# Fitting a nanobody to a KfrA DNA-binding domain protein

A site made of helices and loops poses a mixed chemical problem. Its nonpolar side chains can be buried against a partner, but its charged groups and exposed backbone give up water at a cost unless they find new hydrogen bonds. Here a 121-residue nanobody (VHH) faced such a site on the KfrA N-terminal DNA-binding domain-containing protein from Noviherbaspirillum pedocola.

Target sequence: MDAATRAKRANIKKPTSMEDALMNRRRLQDMMEGAVLSDVQAACLLMEESGRPCGVRTLQHWLKGDASKVSNRCPDWAVLALEQGLKKRLPS

Starting nanobody: QVQLVESGGGSVQAGGSLRLSCAASGVSMGHDHQGWFRQAPGKQREFVAAIIMEKVFYYYADSVKGRFTITRDNAKNTMYLQMDSLKPEDTAVYYCNAFEAGDLMFESWYWGQGTQVTVSS

However believable they seem, all structures and binding effects here were computed, not measured. Numbering runs sequentially along each chain and follows no antibody scheme.

At the start, the nanobody's framework residues F37, F47 and W111 lay against the target between M47 and P53. Of its three binding loops, CDR1 reached target G55 and R57, CDR2 met V40, C44 and V56, and CDR3 touched P53, C54 and H61. Each round mutated the parent, meaning the best design up to that point.

## Round 1: F99E

When F99E was introduced into the starting design, predicted binding improved. This CDR3 position only grazed target T58 with either side chain, so its own contacts did not explain the gain. The nanobody shifted on the target, however, bringing binder N97 against target P53. The mutation was kept.

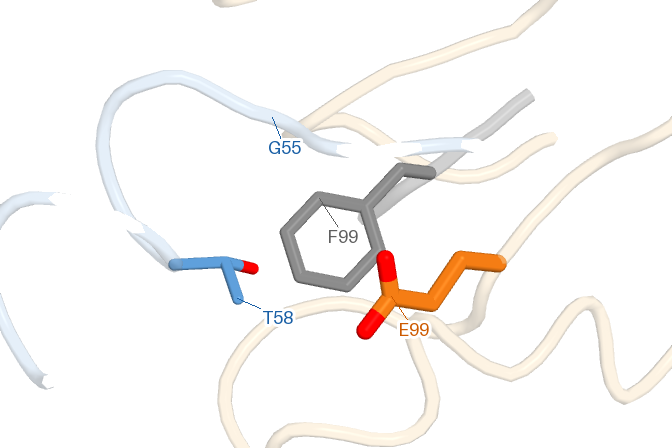
F99E beside target G55 and T58, with the old side chain in gray, the new one in orange and target residues in blue. Throughout, dashed lines are the polar contacts of just the one model drawn; only those that persist from model to model count as bonds in the text.

## Round 2: H33L

Following H33L, the modelled complex was more stable. In CDR1, histidine had touched only target P53. As the nanobody shifted again, leucine reached M47, P53, C54 and G55, and binder D32 met target V56. A nonpolar side chain probably suited this largely nonpolar patch better. The variant became the parent.

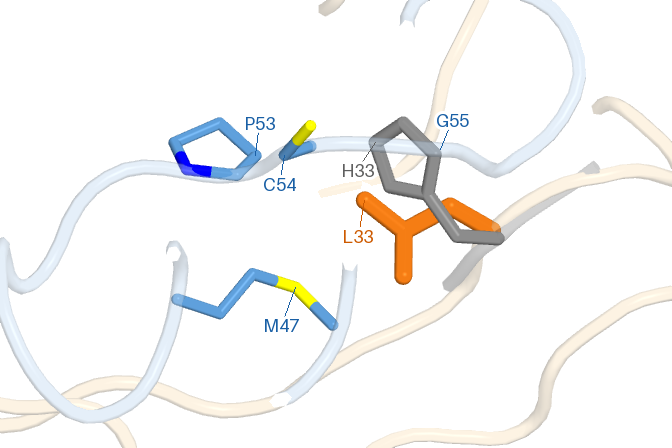
H33L with target M47, P53, C54 and G55, the old binder overlaid on the new pose.

## Round 3: W109N

With W109N, predicted binding got better. By now this CDR3 tryptophan merely brushed target K8, whereas asparagine settled against P53. The smaller residue may have let the nanobody reseat itself: binder E99 gained a hydrogen bond to the target G55 backbone and A101 met target R57, although binder D32 and M53 left target V56. N109 was carried forward.

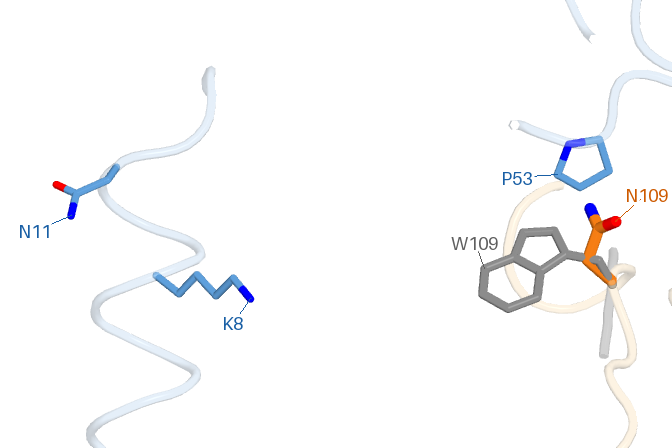
W109N with target K8, N11 and P53.

## Round 4: E107I

By the model's reckoning, the E107I variant was a stronger binder than the parent. The CDR3 glutamate had made no lasting contact, while isoleucine rested on target T58 and H61. Both are polar, but a threonine methyl and a histidine ring offer surfaces that a branched hydrocarbon can cover, which likely accounted for the gain. I107 was retained.

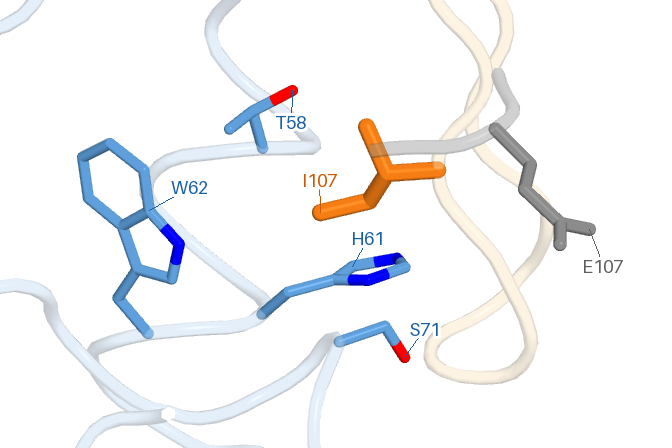
E107I with target T58, H61, W62 and S71, the old binder overlaid on the new pose.

## Round 5: A101D

Following A101D, the nanobody was predicted to bind about as strongly as before. Alanine in CDR3 had touched target R57 and formed a backbone hydrogen bond with it. Aspartate exchanged that bond for a salt bridge to R57 and a hydrogen bond to target H61. Meanwhile, binder D32 lost its own salt bridge to R57 and bonded to the target backbone instead, so one charge pair may simply have replaced another. The parent stood.

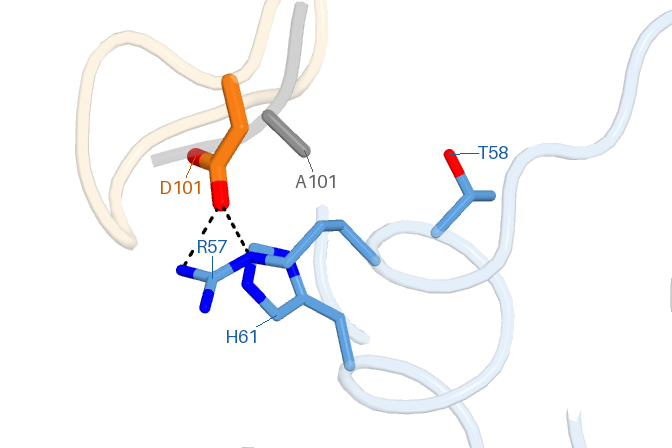
A101D with target R57, T58 and H61.

## Round 6: L33V

When L33V was introduced into the parent, computed binding weakened. Leucine had spanned target M47, P53 and G55, but valine, a carbon shorter, reached only G55. Binder I52 also lost target V56, among other rearrangements. Nonpolar character was apparently insufficient without the reach, and L33 stayed.

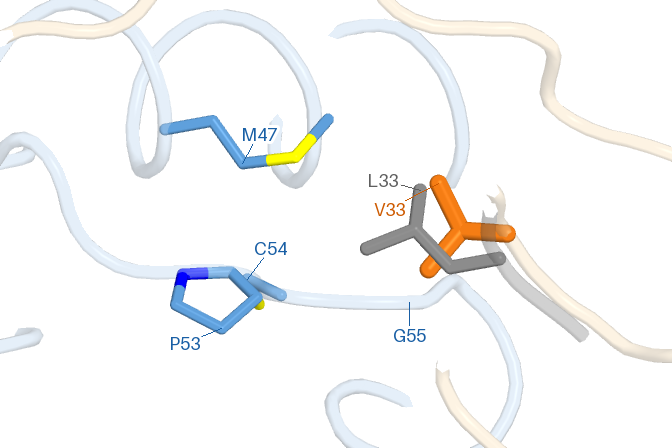
L33V with target M47, P53, C54 and G55.

## Round 7: E99F

Following the reversion E99F, the predicted complex was far less stable. Glutamate had been hydrogen bonding to target T58 and the G55 backbone. Phenylalanine lay against both, and against P53, but could supply neither bond, and binder L33 and N109 lost their hold on P53. Covering polar groups without satisfying them was probably costly. The parent kept E99.

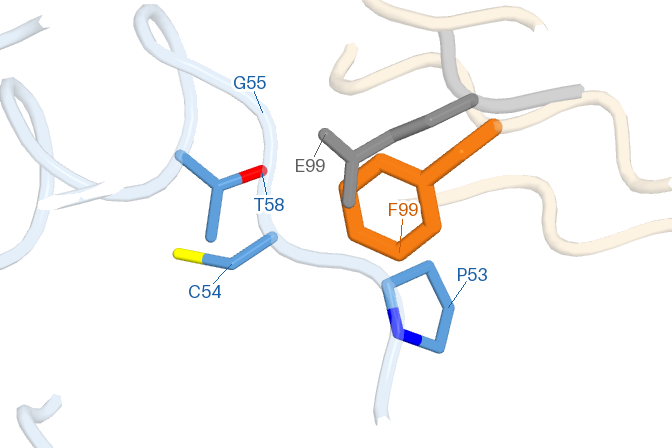
E99F with target P53, C54, G55 and T58.

## Round 8: L33F

The model judged the L33F variant a weaker binder than the parent. Phenylalanine touched the same target residues as leucine: M47, P53 and G55. Elsewhere, binder N109 came off P53 as E99 moved onto it, and binder D62 lost a backbone hydrogen bond with target E48. The bulkier ring may have disturbed the surrounding fit, and it was discarded.

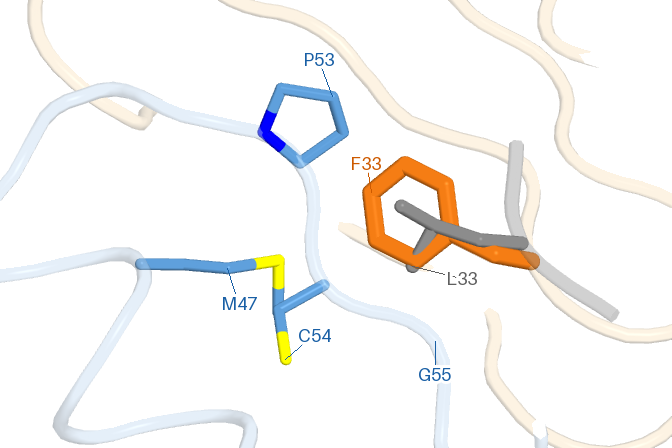
L33F with target M47, P53, C54 and G55.

## Round 9: H31I, A101E and F106D

Following H31I, A101E and F106D together, the nanobody was predicted to bind more strongly. Position 31 in CDR1 had no persistent target contact before or after. Position 106 in CDR3 stayed peripheral, skimming target H61 and S71 as phenylalanine, then K69 and S71 as aspartate. E101 replaced alanine's contacts with a salt bridge to target R57 and a hydrogen bond to H61.

Binder D32 again traded its R57 salt bridge for a bond to the backbone, while binder L104 and M105 gained backbone hydrogen bonds to target K69 and H61, respectively. CDR3 may have been better seated overall, but no single mutation could be credited. All three entered the parent.

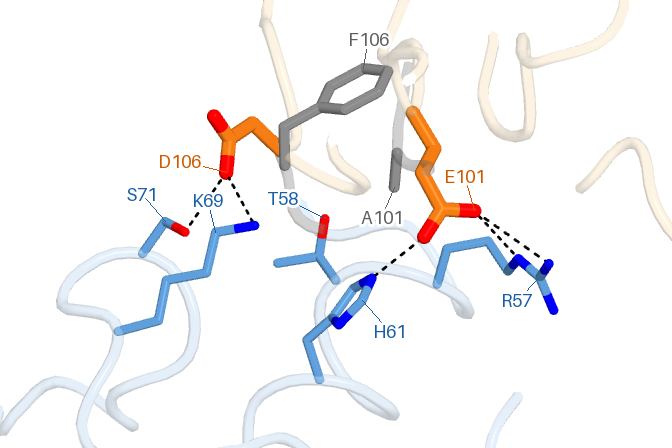
A101E and F106D with target R57, T58, H61, K69 and S71.

## Round 10: F57V

As for F57V, predicted binding stayed about where it was. This CDR2 phenylalanine had covered target V40 and C44, and valine held only V40. The contact with C44 seemed to add little. The parent was unchanged.

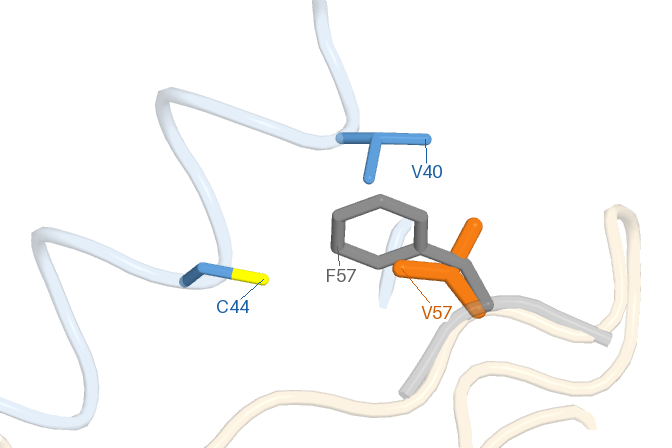
F57V with target V40 and C44.

## Round 11: I107W

When I107W was introduced, modelled binding weakened sharply. Isoleucine had nestled against target R57, T58 and H61, whereas tryptophan touched only H61. Binder E101 and M105 also lost their hydrogen bonds to H61, suggesting that the large ring disrupted its neighbours. I107 remained.

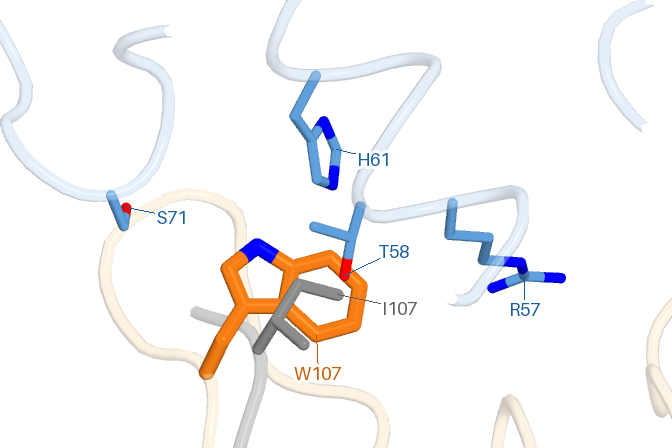
I107W with target R57, T58, H61 and S71.

## Round 12: E99A

Following E99A, the computed complex was less stable. Glutamate had leaned on target P53 and C54 while bonding to G55 and T58. Alanine kept none of this, and the backbone bonds of binder L104 and M105 vanished too. With both a large and a small nonpolar replacement faring worse, glutamate's hydrogen bonds looked important, and E99 stayed.

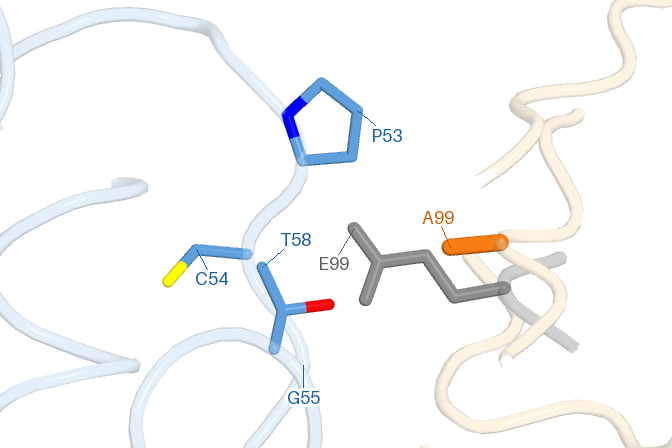
E99A with target P53, C54, G55 and T58.

## Round 13: I52D

By the model's estimate, the I52D variant was a far weaker binder than the parent. Isoleucine in CDR2 had pressed against target V56, which aspartate hardly reached, and binder L33 slipped off target P53. New salt bridges from binder D32 and E54 to target R57 did not compensate. Placing a charge beside a nonpolar surface probably carried a heavy desolvation cost. The mutation was dropped.

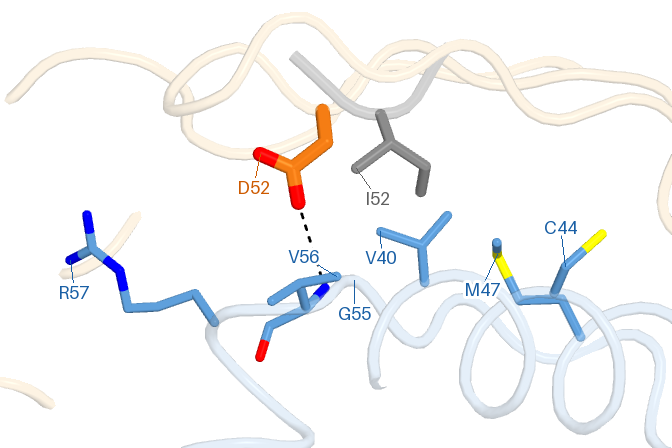
I52D with target V40, C44, M47, V56 and R57.

## Round 14: D106H

After D106H, the nanobody was expected to bind about as tightly as before. Aspartate had only brushed target K69 and S71, and histidine brushed S71 alone. Although binder I107 lost target T58, the choice of side chain at this edge seemed to matter little. The parent kept D106.

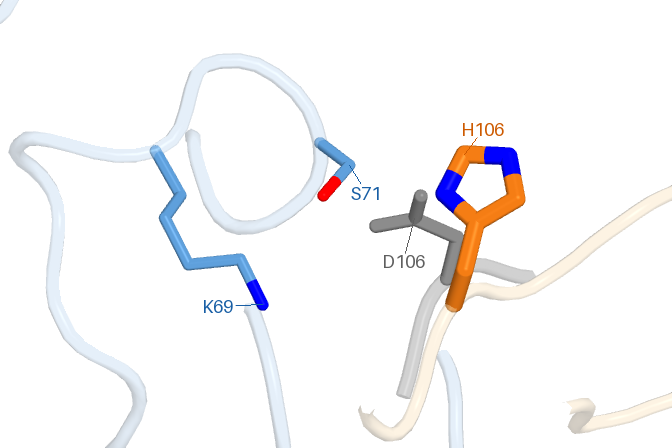
D106H with target K69 and S71.

## Round 15: I52L

Introducing I52L left predicted binding essentially unchanged. Leucine gave up isoleucine's contact with target V56 and lay on C44 and M47 instead. One nonpolar contact apparently substituted for another, which aspartate had not managed. I52 was retained.

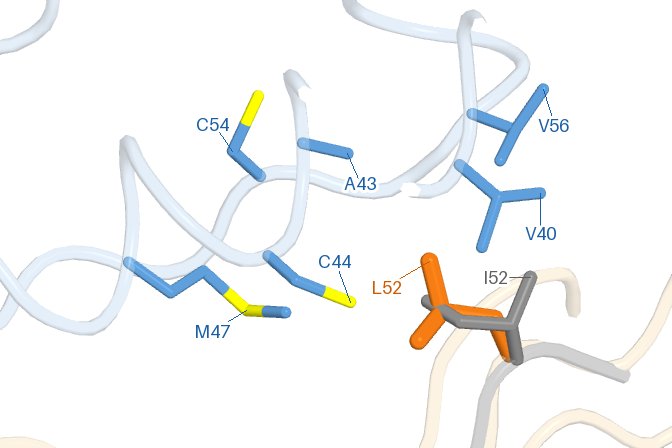
I52L with target C44, M47 and V56 among the surrounding residues.

## Round 16: M105G

Following M105G, the modelled complex was about equally stable. Glycine lost methionine's packing against target H61 but preserved the backbone hydrogen bond to it, suggesting that this CDR3 side chain was dispensable. The parent stood.

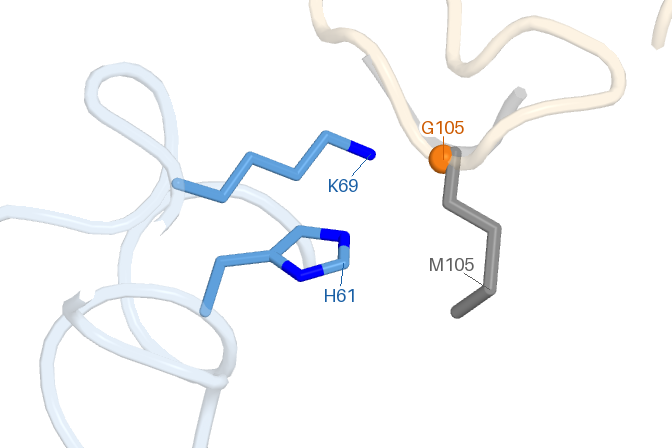
M105G with target H61 and K69.

## The resulting design

The best design was the parent established in round 9, carrying H31I, H33L, F99E, A101E, F106D, E107I and W109N. It was predicted to bind far better than the starting nanobody, and its interface was modelled with confidence.

Final sequence: QVQLVESGGGSVQAGGSLRLSCAASGVSMGIDLQGWFRQAPGKQREFVAAIIMEKVFYYYADSVKGRFTITRDNAKNTMYLQMDSLKPEDTAVYYCNAEEEGDLMDISNYWGQGTQVTVSS

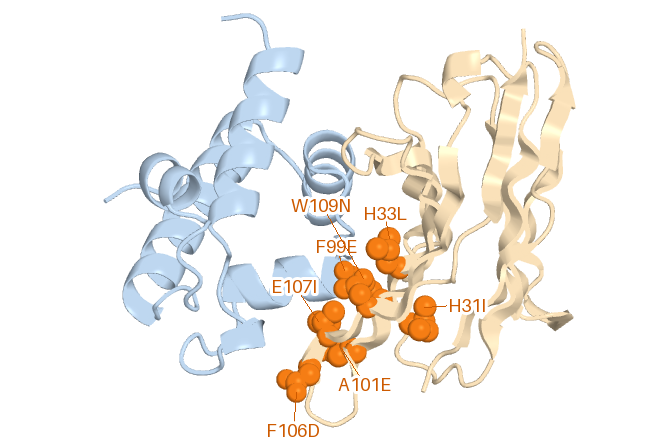
The final complex, with the target in pale blue, the binder in pale orange and side chains that differ from the start as orange spheres.

## What this target wants from a binder

The predictions favored nonpolar cover over target M47, P53 and V56. At binder position 33, leucine did better than histidine, valine or phenylalanine, while position 52 accepted isoleucine or leucine. Framework F37, F47 and W111 extended that cover but were never varied, and asparagine was preferred to tryptophan at 109.

Around target G55, R57, T58 and H61, they favored polar partners alongside compact packing: glutamate at binder position 99 for hydrogen bonds, and isoleucine at 107. Binder E101 paired with target R57, though its benefit was never isolated. Binder positions 57, 105 and 106 tolerated the single mutations tried.

The predictions argued most strongly against aspartate at 52, a return to phenylalanine at 99 and tryptophan at 107. A new salt bridge to target R57 did not by itself ensure better predicted binding.